Substitutions in a minibinder against a bacterial ankyrin repeat protein

Our target is a bacterial ankyrin repeat domain-containing protein, with this sequence: MPAQPRISRRKMLLASTTVTGTLLLIPTVERAAMSDDTKPKPPRPPALKPELVKEFVKAAHTDFERVKAMLTEEPALLNATWDWSGGDFESAIGGAGHMGRRDIALYLLEKGARMDIFVAAMLGELKIVKAMLDVFPNLLQSPGPHGIPLLAHAKAGGDTAKPVQDYLTSLLPKKEN

Our starting binder has this sequence: MKKLTEDEKELIEYEAMLEELQKELEELKKNGIDPDDNEYFTLESLIPMVEYLIKNLKKRMKQ

Predicted starting complex, target first:
């Protein structure tokens, strides 16, 4: 019996049940109104250095050991994204995607990386690709990193991605001789 | 005149793409462009991807 995510549900229940109507809301309002402003808030961490971001995205194309080492040292790199110029944005997992590096892509996903339809196509995730195209059919024509089309990502996935290759091929117009 | 199969058209496209990418990368090398340059890396990463696509296409065409 899997429950819904209890963290999100628990937060709402704590707001309402520890609120046995009044308990949390009333003290919270009074504490906010009486907050001590003498304590400075901690500053936000600085932006990651661009060189580090670029190196991580580069490494994710081919160098699994480098990806693991860099992410262990700086977990904030997880969703690193680089503009290769002119708005050619590519995430680390996106580089693994068009290079067909299932091992790197799955590692990053295990760590919680964001993914897109292009990575899903390379991984052979037919249900994901279908679901996205059913709702947003224009994604079929969206260019991936470096202009690489969706079908090319599926082909980069090899045999595992064959069902996605076949599905995408069925959606594309046939070429004339 | 012989008509091309879909696979033959695709192979011609990939081989032309590969030749163009290699020519572009060679020009950057000839001009002393740093391998860390954005365009240099992009070309360098695309070439093995296209080579893989060609390899698999040729394998399928032998079936």
């Amino acid at each position: 019996m899997p429950a819904q995510p209890r963290i999100s549900r628990r937060k709402m229940l704590l707001a309402s049940t520890t609120v046995t109507g009044t308990l949390l809301l009333i003290p919270t309002v009074e504490r906010a109104a009486m907050s001590d402003d003498t304590k400075p808030k901690p500053p936000r961490p600085p932006a990651l250095k661009p060189e580090l971001v670029k190196e991580f995205v580069k490494a994710a194309h081919t160098d699994f050991e480098r990806v693991k080492a860099m992410l262990t040292e700086e977990p904030a790199l997880l969703n690193a994204t680089w503009d290769w110029s002119g708005g050619d944005f590519e995430s680390a997992i996106g580089g693994a995607g068009h290079m067909g590096r299932r091992d790197i892509a799955l590692y990053l996903l295990e760590k919680g990386a964001r993914m897109d339809i292009f990575v899903a196509a390379m991984l052979g995730e037919l249900k994901i690709v279908k679901a996205m195209l059913d709702v947003f059919p224009n994604l079929l024509q969206s260019p991936g990193p470096h202009g690489i089309p969706l079908l090319a990502h599926a082909k980069a996935g090899g045999d595992t991605a064959k069902p996605v290759q076949d599905y995408l091929t069925s959606l594309l117009p046939k070429k004339e001789n | 005149m012989k008509k091309l199969t879909e696979d033959e058209k695709e192979l011609i496209e990939y081989e032309a793409m590969l030749e163009e990418l290699q020519k572009e990368l060679e020009e950057l090398k000839k001009n002393g462009i740093d391998p860390d340059d954005n365009e240099y890396f992009t070309l360098e990463s695309l070439i093995p991807m296209v080579e893989y696509l060609i390899k698999n296409l040729k394998k399928r065409m032998k079936q």

Every structure and every effect we discuss comes from comparing computed predictions, and none is measured.

Design 1. With Met49 changed to Thr, the binder is expected to bind far less tightly. Met49 sits in the binder's second helix and rests against the target's His98, Ile148 and Ala152. With threonine there, the binder can no longer be placed on the target with confidence. A short, polar side chain probably cannot fill the space that methionine reaches. The starting binder remains the parent sequence, the one we build on.

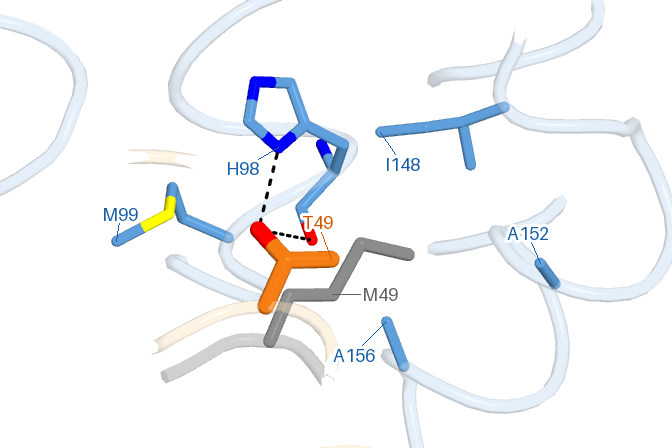
Met49 to Thr, with the old side chain in gray, the new one in orange, and the target's His98, Met99, Ile148, Ala152 and Ala156 in blue. The close-ups each come from a single predicted structure, whose polar contacts are dashed; a bond that most other predictions lack is treated as absent in the text.

Design 2. We evaluate Glu6 to Asp together with Thr42 to Lys, and the predicted effect on binding is unfavorable. Position 6, in the binder's first helix, gives up its faint contact with the target's Lys175 and Asn177. In the second helix, Lys42 keeps threonine's contact with the target's His146, reaches Trp84 and forms a salt bridge with Asp88. Meanwhile, the binder's Lys9 loses its hydrogen bond to the backbone of the target's Glu176. These contacts do not readily explain the decline, and we keep neither substitution.

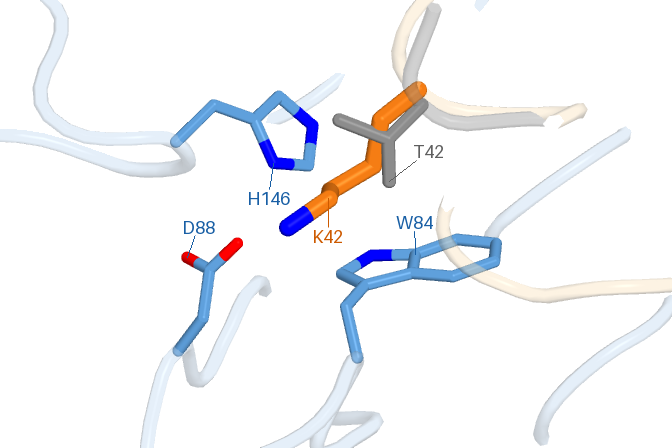
Thr42 to Lys, beside the target's Trp84, Asp88 and His146.

Design 3. Under Met49 to Phe, predicted affinity for the target goes down. The ring still meets the target's His98 and Ile148, but it trades Ala152 for Met12, and the binder shifts. The binder's Lys9 also loses its hydrogen bond to the target's Glu176 and its packing against Asn177. A rigid ring seems to fit this site less well than flexible methionine, so the parent sequence stands.

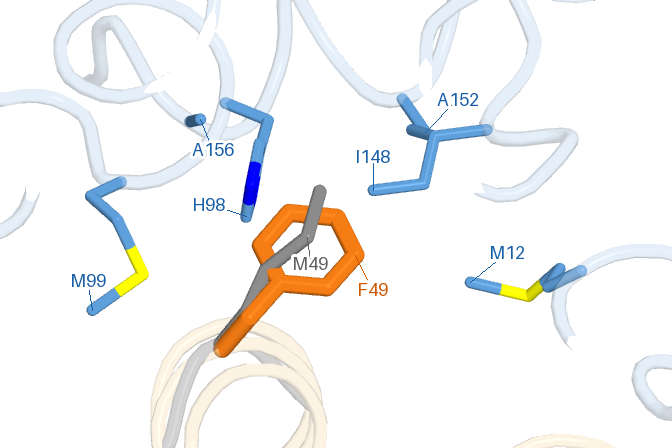
Met49 to Phe, with the old binder laid onto the new pose, among the target's Met12, His98, Ile148 and Ala152.

Design 4. Introducing Glu6 to Met and Leu53 to Phe lowers the binder's computed affinity. Met6 finds no lasting partner. In the second helix, Leu53 lies against the target's Lys155, and phenylalanine extends that contact to Ala152 and Ala156. However, the binder's Met49 loses its own contact with Ala152. The ring may be crowding its neighbor a turn away, although we cannot separate the two substitutions. We drop both.

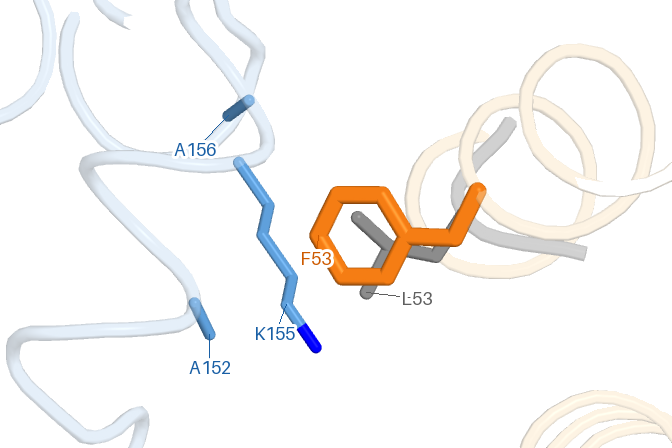
Leu53 to Phe, beside the target's Ala152, Lys155 and Ala156.

Design 5. With Phe41 changed to Tyr, the binder is expected to bind much less tightly. Phe41, early in the second helix, nestles among the target's Lys58, His61 and Trp84. Tyrosine adds only a hydroxyl group, yet no reliable bound arrangement emerges. Perhaps there is no room at the tip of the ring, or no partner for a buried hydroxyl. Phe41 stays.

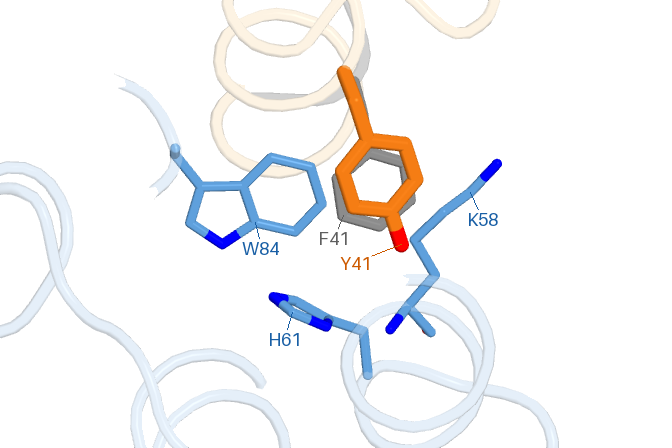
Phe41 to Tyr, among the target's Lys58, His61 and Trp84.

Design 6. We evaluate Glu6 to Pro with Glu51 to Lys, and the predicted effect is neutral. Pro6 lacks glutamate's glancing contact with the end of the target chain, and position 51, in the second helix, has no regular partner with either charge. The bond from the binder's Lys9 to the target's Glu176 disappears again, which suggests that its loss alone does not explain the earlier declines. The parent sequence is unchanged.

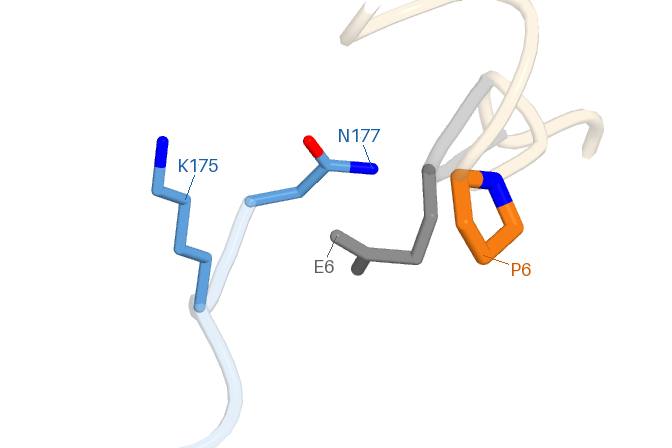
Glu6 to Pro, with the target's Lys175 and Asn177.

Design 7. Under Phe41 to Trp, modelled affinity goes down sharply. Where phenylalanine fits against the target's Lys58, His61 and Trp84, tryptophan leaves the binder's placement uncertain, so we have no new contacts to read. Taken with tyrosine, this suggests a site that cannot accept an aromatic side chain larger than phenylalanine. We keep the parent sequence.

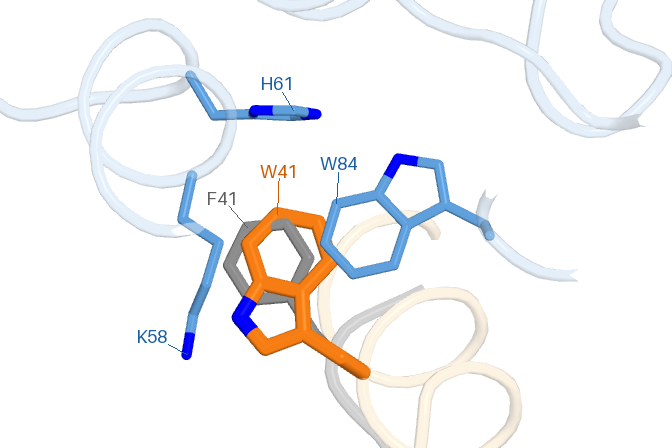
Phe41 to Trp, among the target's Lys58, His61 and Trp84.

Design 8. Introducing Pro48 to Met raises the binder's predicted affinity. Pro48, in the middle of the second helix, only grazes the target's Met99, whereas methionine settles against it. The longer, nonpolar side chain plausibly buries more surface, and removing a proline may also steady the helix. The gain comes even though the binder's Lys9 lets go of the target's Glu176. This design becomes the parent sequence.

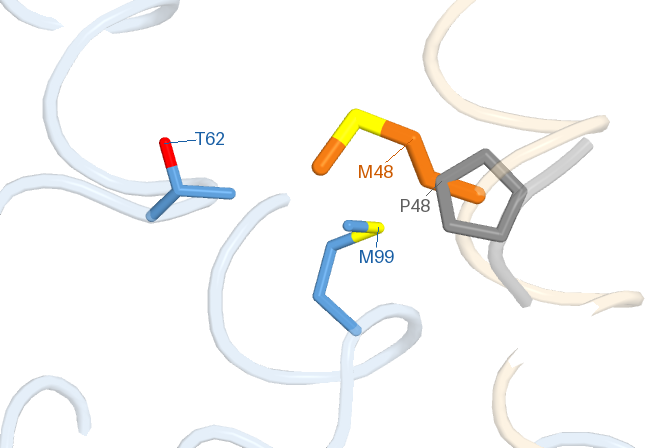
Pro48 to Met, beside the target's Thr62 and Met99.

Design 9. With Asp37 to Pro and Met48 to Arg, the binder is expected to bind far less tightly. Position 37, in the loop between the helices, brushes the target's Lys54 before and after, but the neighboring Asp36 loses its backbone hydrogen bond to that lysine. Arg48 makes only slight contact with the target's Met99. Proline may distort the loop, and a charged side chain may suit the nonpolar patch poorly; either could be responsible. We discard both.

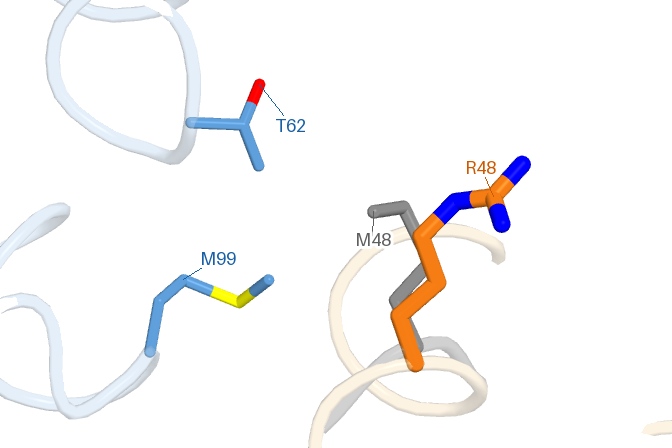
Met48 to Arg, beside the target's Thr62 and Met99.

Design 10. We evaluate Thr42 to Val with Tyr52 to Gly, both in the second helix, and the predicted effect is favorable. Valine touches the target's Trp84 and His146, as threonine does in the parent sequence, but offers those rings a methyl group in place of a hydroxyl. Gly52 gives up tyrosine's contact with the target's Ala156, while the binder's Arg60 comes to rest on the target's Lys162. A better nonpolar match at 42 or less bulk at 52 could explain the gain. We carry both forward in the new parent sequence.

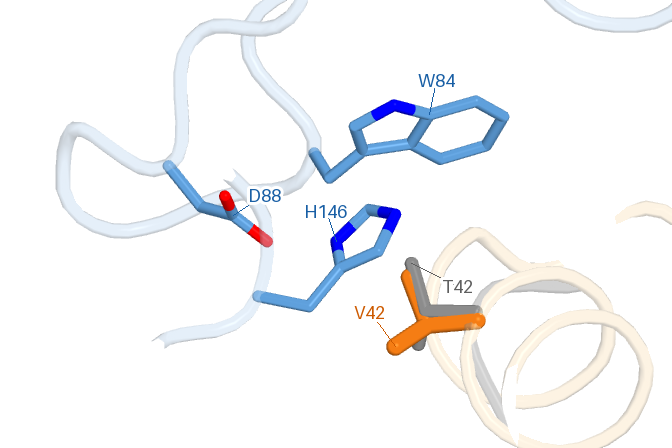
Thr42 to Val, beside the target's Trp84, Asp88 and His146.

Design 11. Under Ile33 to Val and Asp37 to Asn, computed affinity holds steady. Both are conservative substitutions in the binder's loop. Position 33 stays clear of the target, and position 37 only skims the target's Lys54, with or without its negative charge. That charge seems to contribute little, and we adopt neither substitution.

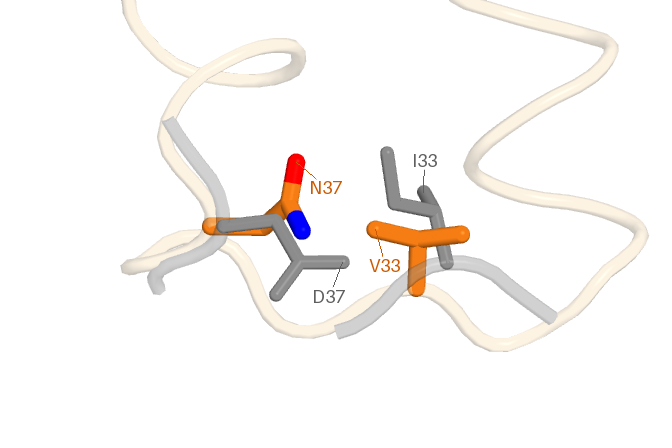
Asp37 to Asn and Ile33 to Val, with no target residue near enough to draw.

Design 12. Introducing Phe41 to Thr keeps predicted affinity about where it is. Threonine still meets the target's Lys58 and Trp84, though it no longer reaches His61. So, at least in this parent sequence, the ring appears dispensable, and the site seems to forgive a smaller side chain more readily than a larger one. With nothing gained, Phe41 stays.

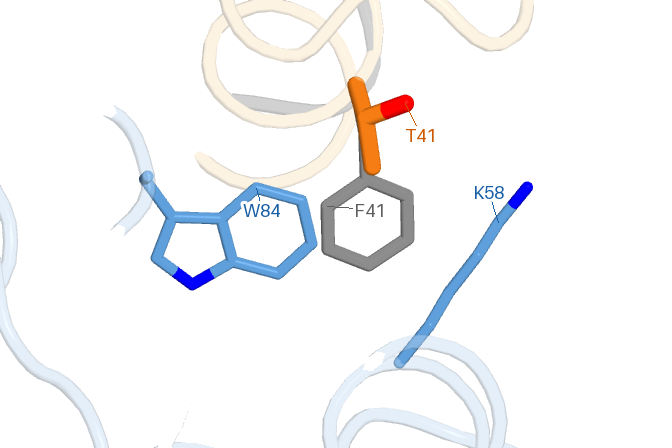
Phe41 to Thr, with the old binder laid onto the new pose, beside the target's Lys58 and Trp84.

Design 13. With Ile12 to Val and Glu15 to Lys, the binder is expected to bind about as tightly. Both positions lie in the first helix, and neither engages the target consistently before or after. That is probably why even a charge reversal passes unnoticed. The parent sequence stands.

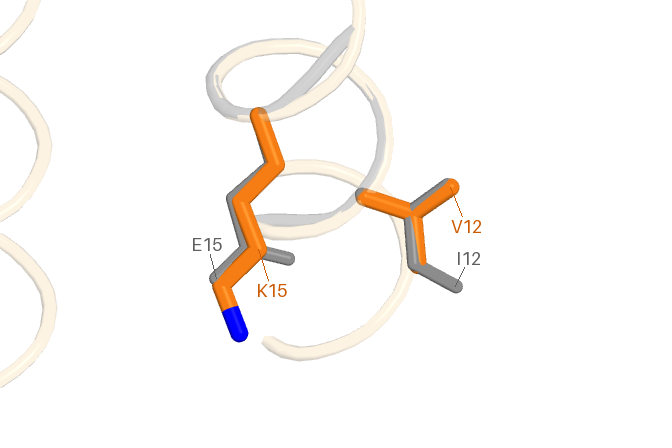
Ile12 to Val and Glu15 to Lys, with no target residue near enough to draw.

Design 14. We evaluate Phe41 to Arg with Leu53 to Ile, and the predicted effect is unfavorable. Arg41 still touches the target's Lys58 and Trp84, but misses His61 and puts a positive charge beside that lysine. Ile53, like leucine, lies against the target's Lys155 and Ala156. The binder's Asn38 loses its hydrogen bond to the backbone of the target's Trp84, and its Met49 parts from the target's Ala152. In return, the binder's Tyr14 meets the target's Lys155, its Arg60 moves away from that like charge, and its Asp36 forms a salt bridge with the target's Lys58. Repulsion at 41 or altered packing around 53 may outweigh these gains, and we drop the pair.

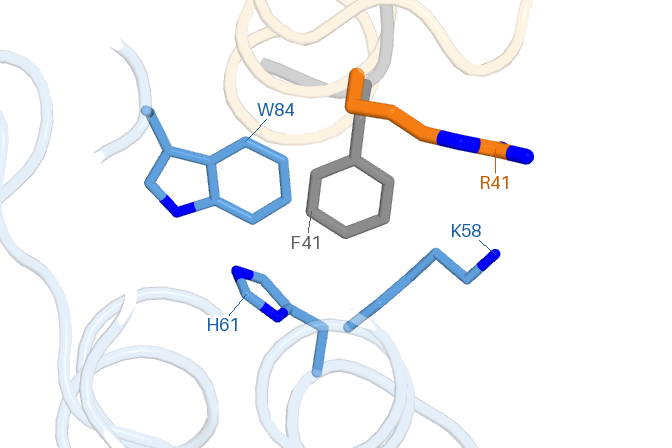
Phe41 to Arg, among the target's Lys58, His61 and Trp84.

Design 15. Under Lys9 to Asn and Phe41 to Leu, modelled affinity holds steady. In the first helix, Asn9 lacks lysine's hydrogen bond to the target's Asn177. Leu41 behaves like threonine, keeping the target's Lys58 and Trp84 while giving up His61. Unless the two effects cancel, neither lost contact matters much. We stay with the parent sequence.

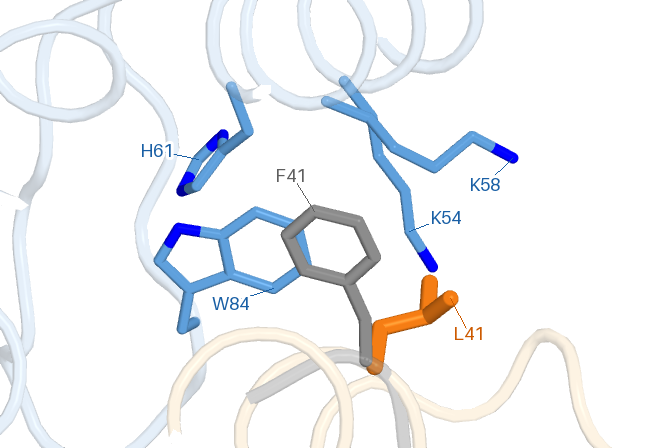
Phe41 to Leu, with the target's Lys54, Lys58, His61 and Trp84.

Design 16. Introducing Glu6 to Pro on its own leaves predicted affinity essentially unchanged. In this parent sequence, neither side chain has a lasting contact with the target. Position 6 is also near the start of the first helix, where proline is generally easy to accommodate. We retain Glu6.

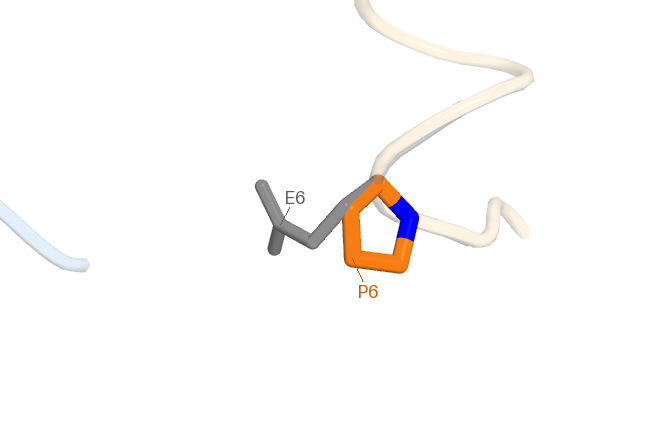
Glu6 to Pro, with no target residue near enough to draw.

Design 17. With Glu10 to Tyr and Met49 to Trp, the binder is expected to bind less tightly. In the first helix, Tyr10 still leans on the target's Lys155 but cannot form glutamate's salt bridge. Trp49 keeps the target's Ile148 and Ala152 but loses His98. Either loss could matter, and the result agrees with the earlier signs that position 49 prefers methionine. We keep neither substitution.

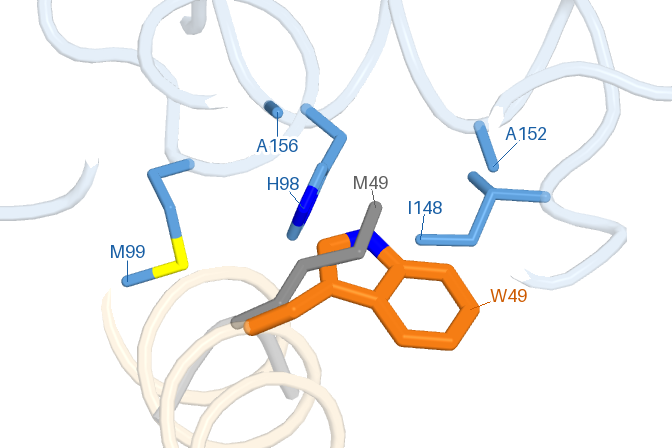
Met49 to Trp, among the target's His98, Met99, Ile148, Ala152 and Ala156.

The best design overall is design 10, which carries Thr42 to Val, Pro48 to Met and Tyr52 to Gly. It is predicted to bind far better than the starting binder, with a confidently modelled interface.

Here is its sequence: MKKLTEDEKELIEYEAMLEELQKELEELKKNGIDPDDNEYFVLESLIMMVEGLIKNLKKRMKQ

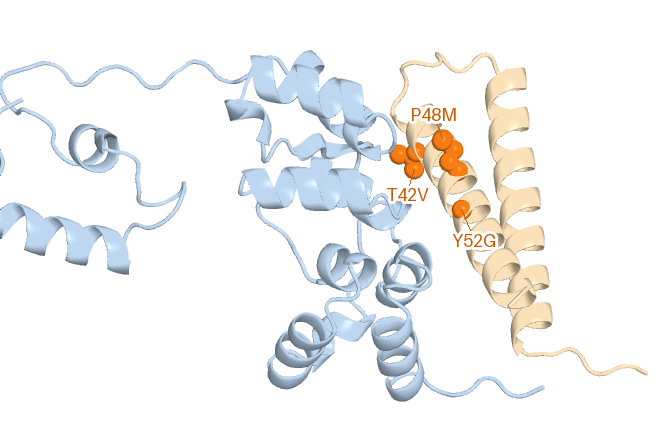
The whole final complex, with the target in pale blue, the binder in pale orange, and the side chains that differ from the start as orange spheres.

So what does this target want from a binder? The predictions favor a largely nonpolar face on the second helix. The clearest preferences are for flexible methionines: at 49, against the target's His98, Ile148 and Ala152, and at 48, against its Thr62 and Met99. Around them, the binder's Val42 and Leu46 cover the target's Trp84, His146 and Ile148, and its Leu53 meets the target's Lys155 and Ala156. Val42 and Gly52 are supported only as a pair. At binder position 41, the predictions favor an uncharged side chain no larger than phenylalanine, with threonine and leucine tolerated.

Polar contacts frame that face, although no design isolates their value. The binder's Asn38 hydrogen bonds to the target's Lys54, Trp82, Ser85 and the backbone of Trp84. The backbone of the binder's Asp36 also bonds to that lysine, and its Asn56 bonds to the target's backbone at Lys155 and Ala156. From the first helix, the acidic Glu10 and Glu13 pair with the target's Lys155 and Lys175.

The predictions argue against tyrosine or tryptophan at 41, proline at 48, and a short polar or bulky aromatic residue at 49. More tentatively, because these come with other substitutions, they disfavor positive charge at 41, 42 or 48, proline at 37, and replacing Glu10 or Leu53. The substitutions tried at binder positions 12, 15, 33 and 51, away from the target, appear to make little difference.